Q: The target is an Hpt domain-containing protein from Rhodobacterales: MIDWARVTELRSEIGPSEFEAVVDLFLEEVEALLARLREKPSPDLYEEDLHFLKGCAANLGFRDLARLCLKSERLAVEGRAEEVDLQPIFENYENSRTAFLDGVAGLAAEDSTVRRA

The starting antibody Fv, numbered sequentially along each chain, is: VH: QVQLQQSGPRLVRPSQTLSLTCAISGDPGYSVVPEWSWIRQSPSRGLEWLGRTYLYAGLGNDYAVSVKSRITVNPDTSRNQFTLQLNSVTPEDTALYYCAREAWYLGSGNKVIFDYWGQGTLVTVSS VL: QSALTQPASVSGSPGQSITISCTGTSSDIGRYKYVNWYQQHPDKAPKVLLYEVSKRASGVSSRFSGSKSGNTASLTISGLQAEDQADYHCSSLASGRTWVFGGGTKLTVL

In silico complex, binder last:
Amino acid sequence: MIDWARVTELRSEIGPSEFEAVVDLFLEEVEALLARLREKPSPDLYEEDLHFLKGCAANLGFRDLARLCLKSERLAVEGRAEEVDLQPIFENYENSRTAFLDGVAGLAAEDSTVRRA
Amino acid sequence: QVQLQQSGPRLVRPSQTLSLTCAISGDPGYSVVPEWSWIRQSPSRGLEWLGRTYLYAGLGNDYAVSVKSRITVNPDTSRNQFTLQLNSVTPEDTALYYCAREAWYLGSGNKVIFDYWGQGTLVTVSS
Amino acid sequence: QSALTQPASVSGSPGQSITISCTGTSSDIGRYKYVNWYQQHPDKAPKVLLYEVSKRASGVSSRFSGSKSGNTASLTISGLQAEDQADYHCSSLASGRTWVFGGGTKLTVL
């Protein structure tokens, strides 16, 4: 579900203090897009929307979400946007977000423990 | 400030494989979703986008229809680089080859540009 | 054979306005807002001027403006200056998540 090697790499590259802000930016963008897709699905825009969502997911290590977006993006690219089912994407995002935030909280706790030690 | 440094041979014989490498360094910035492209330029065709890859493995690649039967773009995450392979080249593949970052900027707009380019490699395909 | 059609060259005198056209199809410029313009000086890589049809990249003068109508995008340079002499390339996202470029326009000042 989550590529924790990627998450750890990203956090190390950015630094722990900047990492939270970057994550918030990515999640804000993703959640705004998903809210629009949920409220008013627009198959004409799926190619663009799923490509953007795929990129954000991959960048944050949401591996399974990125693969779902890739599959759905391919349908849209092939002129089959009406066949795209967004429900698995919505469900995977919620599960991935929960797992990600729980895991990231654990990383922050480890940093605090290491520094006090 | 990303730097893209290209390497590879500048002379390739017809029917062989053109192979170029693009090494990525510098501070990528973290408000961007990066994708990595090869673009070539010739007097007769101008700029021509060839294909892209993602350094985050398993996401597939996209290629221009005109070259998709001959092209492979390979990511190498461990070396922070990516390669172009163009098989079965002809003199029509003679061009100045660029690698470039295809940047999807985060924020309220969907800004998508090629914001950083390699130095360019002039590849001649000739006997 | 570029996918987007630009004039091969355009010229103007300092202080004038010029417009460079870029014509595509309903599968690229006619469909997507991702229409960009790049400026290229001799022996340099292209540099983005405009993105999303009309938005200026950071540090780009307000003398550069862009628009789109149907399948045609336009770059307008007002108050032409000597340093504007360069090649100009349009690009658009196209079907299949690909990019297409114009053949380029050489702008000569004076």
């Amino acid at each position: 579900m989550i590529d924790w090697a990627r998450v750890t790499e990203l956090r190390s590259e950015i630094g722990p203090s900047e990492f939270e802000a970057v994550v918030d930016l990515f999640l804000e963008e993703v959640e705004a897009l998903l809210a629009r897709l949920r409220e008013k699905p627009s198959p004409d825009l799926y190619e663009e929307d799923l490509h953007f969502l795929k990129g954000c997911a991959a960048n944050l290590g949401f591996r399974d979400l990125a693969r779902l977006c890739l599959k759905s993006e391919r349908l849209a690219v092939e002129g089959r946007a009406e066949e795209v089912d967004l429900q698995p994407i919505f469900e995977n995002y919620e599960n991935s977000r929960t797992a990600f935030l729980d895991g990231v909280a654990g990383l922050a706790a480890e940093d605090s423990t290491v520094r006090r030690a | 400030q990303v730097q893209l440094q290209q390497s590879g041979p500048r002379l390739v014989r017809p029917s062989q494989t053109l192979s170029l490498t693009c090494a990525i360094s510098g501070d990528p910035g973290y408000s961007v979703v990066p994708e990595w492209s090869w673009i070539r330029q010739s007097p007769s065709r101008g700029l021509e986008w060839l294909g892209r890859t993602y350094l985050y493995a398993g996401l597939g690649n996209d290629y221009a229809v005109s070259v998709k039967s001959r092209i492979t773009v390979n990511p190498d995450t461990s070396r922070n680089q990516f390669t172009l392979q163009l098989n079965s080249v002809t003199p029509e593949d003679t061009a100045l080859y660029y690698c470039a970052r295809e940047a999807w900027y985060l924020g309220s707009g969907n800004k998508v540009i090629f914001d950083y380019w390699g130095q360019g490699t002039l590849v001649t395909v000739s006997s | 054979q570029s996918a987007l059609t630009q004039p091969a060259s355009v010229s103007g005198s300092p202080g004038q306005s010029i417009t460079i056209s870029c014509t595509g199809t309903s599968s690229d410029i006619g469909r997507y807002k991702y229409v960009n313009w790049y400026q290229q000086h001799p022996d340099k890589a292209p540099k983005v001027l405009l993105y999303e049809v009309s938005k200026r990249a950071s540090g780009v003068s307000s003398r550069f403006s862009g628009s789109k109508s149907g399948n045609t995008a336009s770059l307008t340079i007002s108050g032409l200056q000597a340093e504007d002499q360069a090649d100009y390339h349009c690009s658009s996202l196209a079907s299949g998540r690909t990019w297409v470029f114009g053949g380029g326009t050489k702008l000569t000042v004076l």

A: All structures and binding changes discussed here are computed predictions, not laboratory measurements.

Q: Does changing heavy-chain Arg52 to Thr and Leu59 to Arg make a better or a worse binder?

A: A far worse binder, by prediction. Heavy-chain Leu59 originally rests against target Ala58 and Ala66, while heavy-chain Arg52 has no consistent contact. A long, charged arginine may suit that small nonpolar patch poorly, but the variant has no reliable pose, and neither replacement can be singled out.

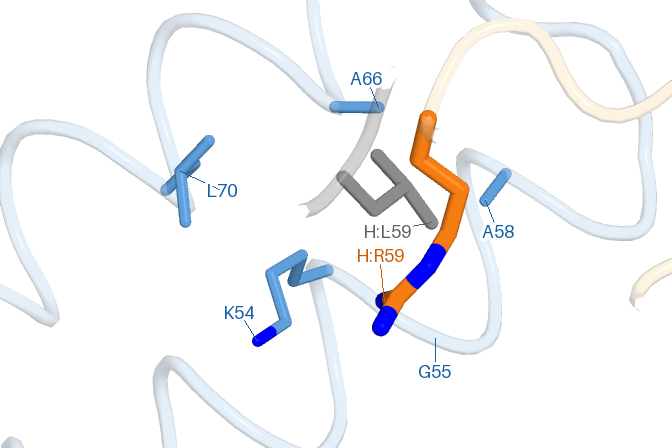
Heavy-chain Leu59 to Arg is shown near target Ala58, Ala66 and Leu70, with the old side chain gray, the new one orange and target residues blue. These views use one predicted model apiece and draw its polar contacts as dashes; the discussion ignores those that don't recur across predictions.

Q: Is heavy-chain Val32 to Arg, with Leu106 to Met, expected to enhance or reduce affinity?

A: It is expected to reduce it greatly. Heavy-chain Val32 only grazes target Phe26 and Asn59, whereas heavy-chain Leu106, in CDR-H3, nestles among target Leu25, Phe26, Glu29 and Phe52. No dependable complex emerges afterward. Either a charge beside this largely hydrophobic surface or the loss of leucine's branched shape could be responsible.

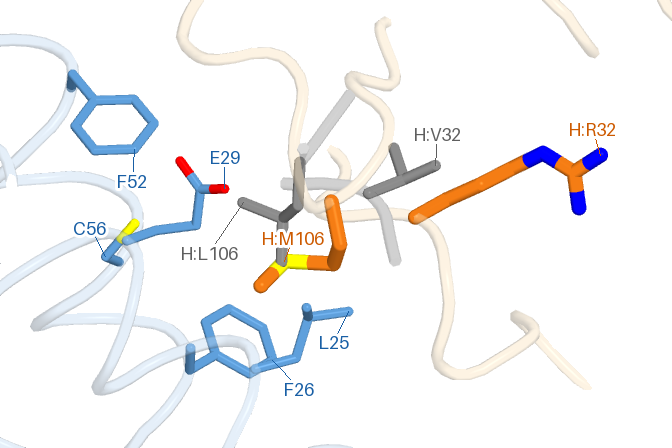
Heavy-chain Val32 to Arg and Leu106 to Met are shown with target Leu25, Phe26 and Phe52.

Q: How do heavy-chain Tyr54 to Arg and Leu106 to Asp look for binding?

A: Very poor; predicted binding deteriorates sharply. Heavy-chain Tyr54 starts out lying against target Lys54 and hydrogen bonding to it, and the new contacts are too uncertain to describe. Aspartate is a plausible culprit, since burying a carboxylate among the target's phenylalanines and beside its Glu29 should be costly.

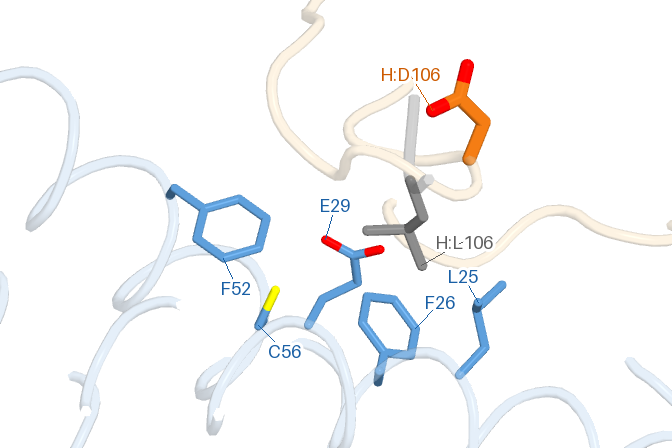
Heavy-chain Leu106 to Asp is shown with target Leu25, Phe26, Glu29 and Phe52.

Q: After heavy-chain Tyr30 to Arg and Tyr56 to Ala, does the antibody bind more or less avidly?

A: Less avidly, the prediction suggests. Heavy-chain Tyr30 touches target Leu10, Ile14 and Val22; arginine keeps Val22 and adds a salt bridge to target Glu18. Alanine gives up heavy-chain Tyr56's hydrogen bonds to target Arg6 and Asn59 and its packing against Arg6 and Ala58. Heavy-chain Leu106 also loses target Leu25. The new charge pair apparently cannot repay these losses.

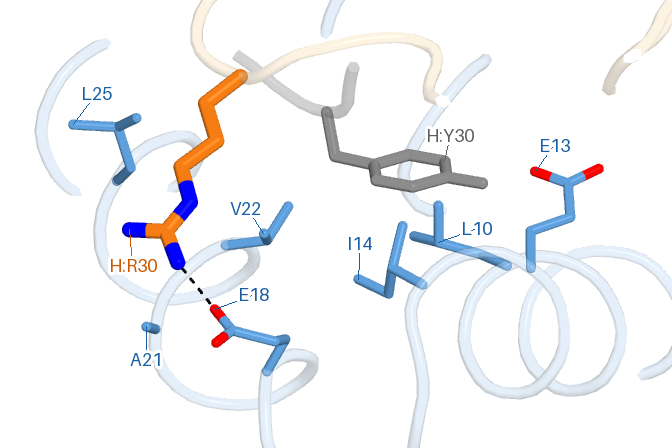
Heavy-chain Tyr30 to Arg is shown with target Leu10, Ile14, Glu18 and Val22.

Q: Consider heavy-chain Tyr30 to Phe with Val32 to Trp. Does it raise, lower or preserve binding?

A: It lowers predicted binding. Phenylalanine retains only target Val22. Tryptophan settles against target Phe26, and light-chain Arg97 gains a hydrogen bond to target His51, but heavy-chain Val33 loses target Cys56. The bulky indole may be disturbing its neighbor's fit.

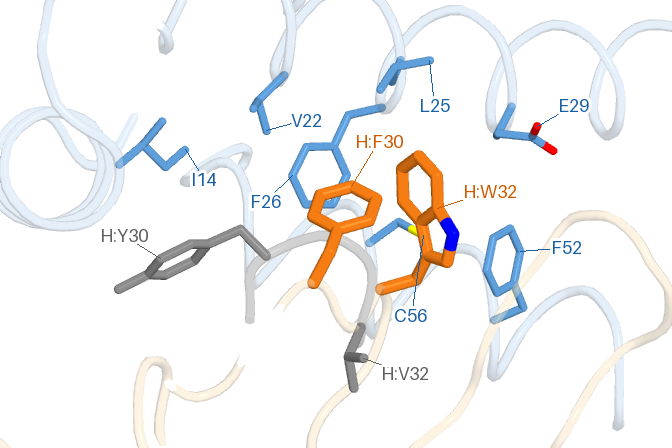
Heavy-chain Tyr30 to Phe and Val32 to Trp are shown with target Val22, Phe26 and Cys56.

Q: Would a variant with heavy-chain Tyr30 to Glu and Leu59 to Phe be preferred over the best design so far?

A: No, the starting design is predicted to bind far better. The variant cannot be placed reliably on the target. Glutamate brings charge to a nonpolar patch, and phenylalanine may be too large for leucine's place beside target Ala58 and Ala66, but both explanations are conjecture.

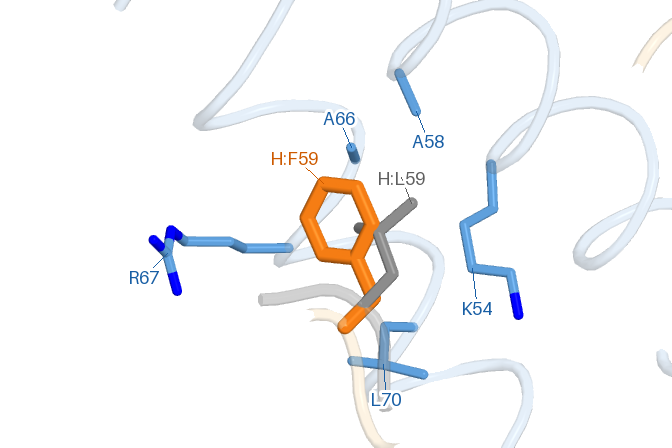
Heavy-chain Leu59 to Phe is shown with target Ala58, Ala66 and Leu70.

Q: Do heavy-chain Tyr30 to Ile and light-chain Arg97 to Gly make a better or a worse binder?

A: Neither; predicted binding stays comparable, and the starting design is retained. Isoleucine keeps only target Val22. Glycine abandons the arginine's packing against target Glu47, His51 and Val77, and light-chain Arg31 loses its salt bridge to target Glu47. Unless opposing effects cancel, neither original side chain seems essential.

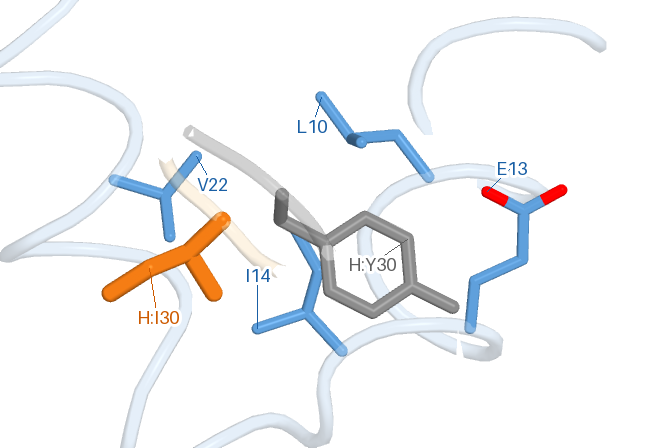
Heavy-chain Tyr30 to Ile is shown with target Leu10, Ile14 and Val22.

Q: Is heavy-chain Val32 to His, with Val33 to Thr, expected to enhance or reduce affinity?

A: It is expected to reduce it. Histidine hydrogen bonds to target Arg6, but threonine keeps none of heavy-chain Val33's packing against target Phe26, Gly55 and Cys56. Other contacts shift too, with heavy-chain Tyr30 losing target Ile14 and heavy-chain Leu59 gaining target Arg67. Threonine resembles valine in shape, so its hydroxyl may be unwelcome on this nonpolar surface.

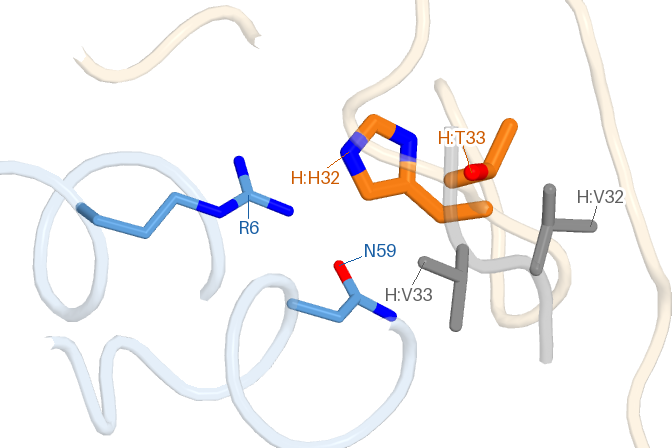
Heavy-chain Val32 to His and Val33 to Thr are shown with target Arg6 and Asn59, the old binder overlaid on the new pose.

Q: How do heavy-chain Pro28 to Leu and Asn110 to Arg look for binding?

A: Promising: predicted binding improves, making this the best design so far. Neither original residue has a steady contact. Leucine merely brushes target Glu13, while arginine forms salt bridges with target Glu48 and Asp49 and lies against target Phe52, which heavy-chain Trp104 relinquishes. Reaching the acidic pair plausibly outweighs repulsion from nearby target Arg36, although removing proline could also matter. Both replacements carry forward.

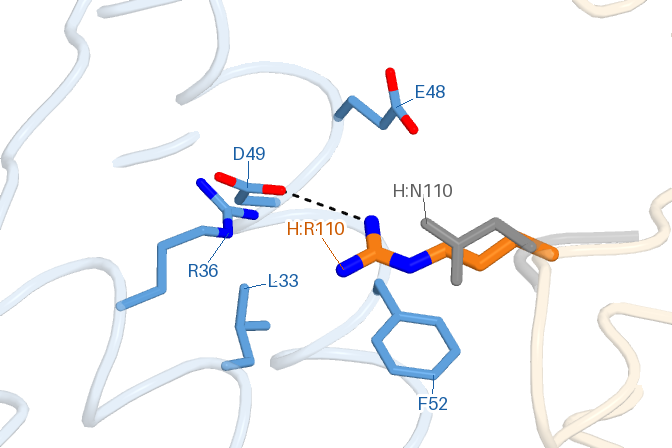
Heavy-chain Asn110 to Arg is shown with target Arg36, Glu48, Asp49 and Phe52.

Q: After heavy-chain Glu35 to Asp and Tyr54 to Asp, does that design bind more or less avidly?

A: Far less avidly, as modelled. Heavy-chain Glu35 hydrogen bonds to target His51, which the shorter aspartate hardly reaches. Heavy-chain Asp54 loses the tyrosine's hold on target Lys54, though heavy-chain Trp104 regains target Phe52. Reach toward the histidine may be important, but this pair does not isolate it.

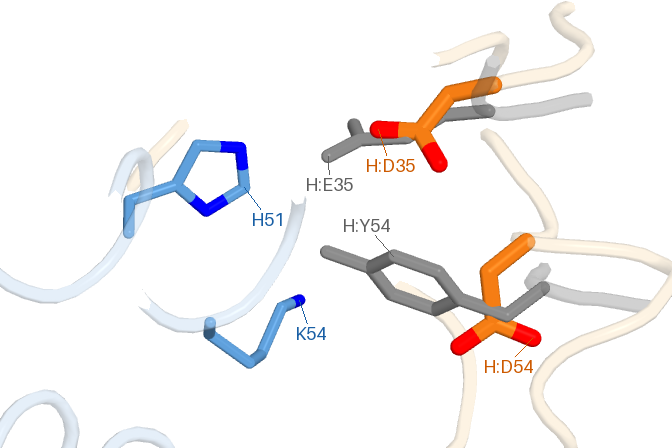
Heavy-chain Glu35 to Asp and Tyr54 to Asp are shown with target His51 and Lys54.

Q: Consider light-chain Tyr32 to Arg with Lys33 to Asp. Does it raise, lower or preserve binding?

A: It raises predicted binding, and both replacements are kept. Tyrosine's hydrogen bond to target Glu47 gives way to an arginine that bonds to the backbone of target Asp44 and both packs and pairs charges with target Glu48. Aspartate drops the lysine's salt bridge to that glutamate.

The surrounding network rearranges. Target Glu48 loses its bonds to heavy-chain Arg110 and light-chain Tyr34 but gains light-chain Arg31, while light-chain Gly96 makes a backbone hydrogen bond to target Glu47. Positive charge may simply be better placed against this acidic stretch.

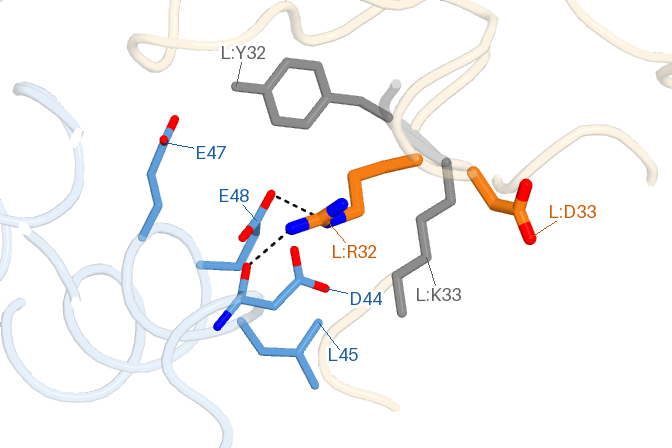
Light-chain Tyr32 to Arg and Lys33 to Asp are shown with target Asp44, Glu47 and Glu48.

Q: Would the light-chain Arg97 to Ile variant be preferred over the best design so far?

A: Yes, it is predicted to bind better and carries forward. By now the arginine packs against and hydrogen bonds to target Glu47 and His51, and forms a salt bridge with target Glu73. Isoleucine sheds the polar bonds and fits against target Glu47, Glu48 and His51. Heavy-chain Arg52 also meets target His51, and light-chain Arg32 reaches target Leu45. This lone replacement earns the credit, perhaps because a compact hydrophobic side chain lets the surfaces settle together while supplying packing that glycine cannot.

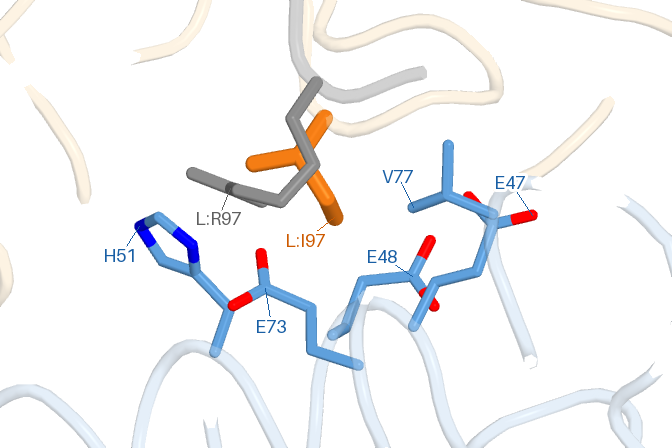
Light-chain Arg97 to Ile is shown with target Glu47, Glu48, His51 and Glu73.

Q: Does heavy-chain Tyr54 to Asp alone make a better or a worse binder?

A: Neither; it is computed to be comparable, so tyrosine stays. Its packing against target Lys54 and Gly55 disappears. Heavy-chain Leu59 may compensate by leaning on target Lys54 and Leu70, though it loses its backbone hydrogen bond to Lys54 and its contact with target Ala58. This points to heavy-chain Glu35 to Asp as the likelier cause of the earlier drop, with the caution that the light chain has since changed.

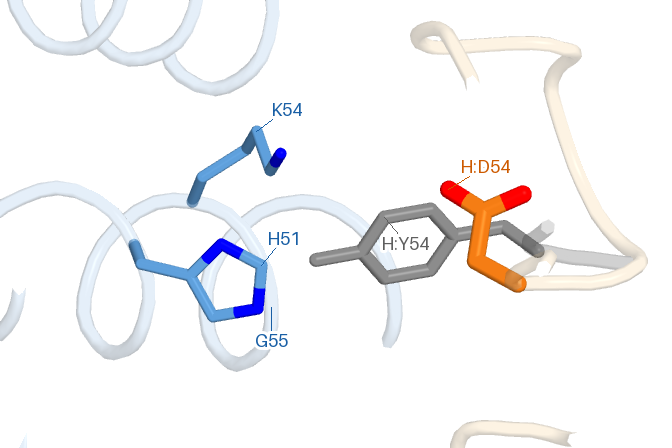
Heavy-chain Tyr54 to Asp is shown with target His51, Lys54 and Gly55.

Q: Is light-chain Ser95 to Val expected to enhance or reduce affinity?

A: It is expected to do neither, and serine stays. Both residues only skim target Glu47, so the added hydrophobic surface probably has little to engage.

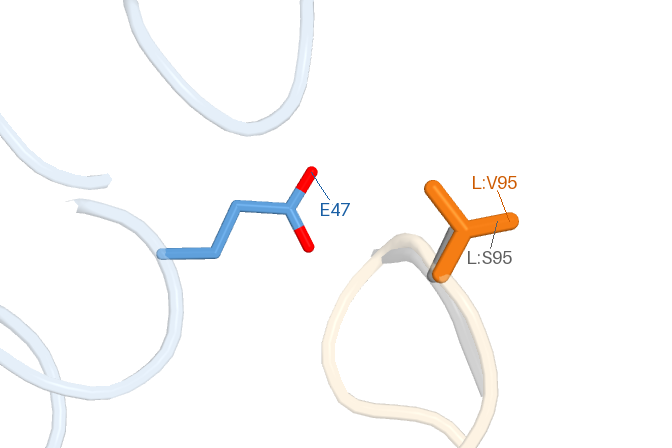
Light-chain Ser95 to Val is shown with target Glu47.

Q: How do heavy-chain Glu35 to Leu and light-chain Gly96 to His look for binding?

A: Poor; predicted binding deteriorates. Histidine keeps glycine's backbone hydrogen bond to target Glu47, also bonds to it through the side chain, and touches target Val77. Leucine, however, cannot reproduce glutamate's hydrogen bond to target His51 and scarcely meets it. Heavy-chain Leu59 also loses its backbone bond to target Lys54. Losing the hold on target His51 would explain both variants that replace heavy-chain Glu35.

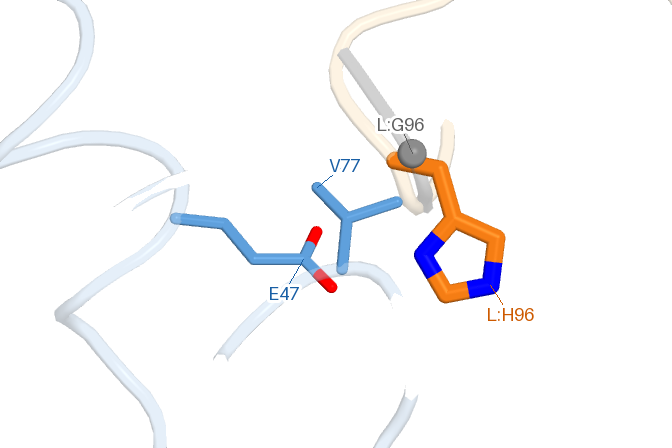
Light-chain Gly96 to His is shown with target Glu47 and Val77.

Q: Which design is best overall?

A: It combines heavy-chain Pro28 to Leu and Asn110 to Arg with light-chain Tyr32 to Arg, Lys33 to Asp and Arg97 to Ile. It is predicted to bind far better than the start, with a confidently modelled interface.

Its sequence is: VH: QVQLQQSGPRLVRPSQTLSLTCAISGDLGYSVVPEWSWIRQSPSRGLEWLGRTYLYAGLGNDYAVSVKSRITVNPDTSRNQFTLQLNSVTPEDTALYYCAREAWYLGSGRKVIFDYWGQGTLVTVSS VL: QSALTQPASVSGSPGQSITISCTGTSSDIGRRDYVNWYQQHPDKAPKVLLYEVSKRASGVSSRFSGSKSGNTASLTISGLQAEDQADYHCSSLASGITWVFGGGTKLTVL

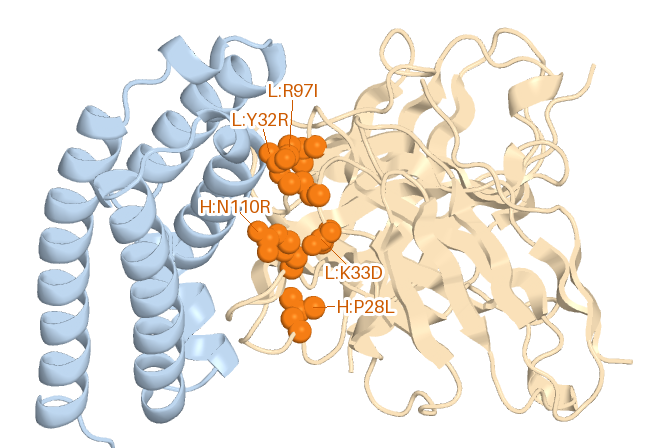
The final complex is shown with the target pale blue, the binder pale orange and side chains differing from the start as orange spheres.

Q: What does this target want from a binder?

A: The predictions favor branched hydrophobic residues at heavy-chain Val33 and Leu106, around target Phe26, with heavy-chain Trp104 against target His51 and Phe52. That histidine appears to want a hydrogen bond from heavy-chain Glu35 and compact packing from light-chain Ile97. Target Glu47 and Glu48 suit light-chain Arg31 and Arg32, while the surface around target Ala58 suits heavy-chain Tyr56 and Leu59. Heavy-chain Leu28 and Arg110 help as a pair when introduced, although neither is among the final interface's main contacts.

Heavy-chain Tyr54 and light-chain Ser95 look more tolerant. Judging from paired replacements, the predictions discourage putting polar or charged groups on the hydrophobic patches, enlarging heavy-chain Val32 or Leu59, stripping away heavy-chain Tyr56's ring, and shortening or neutralizing heavy-chain Glu35.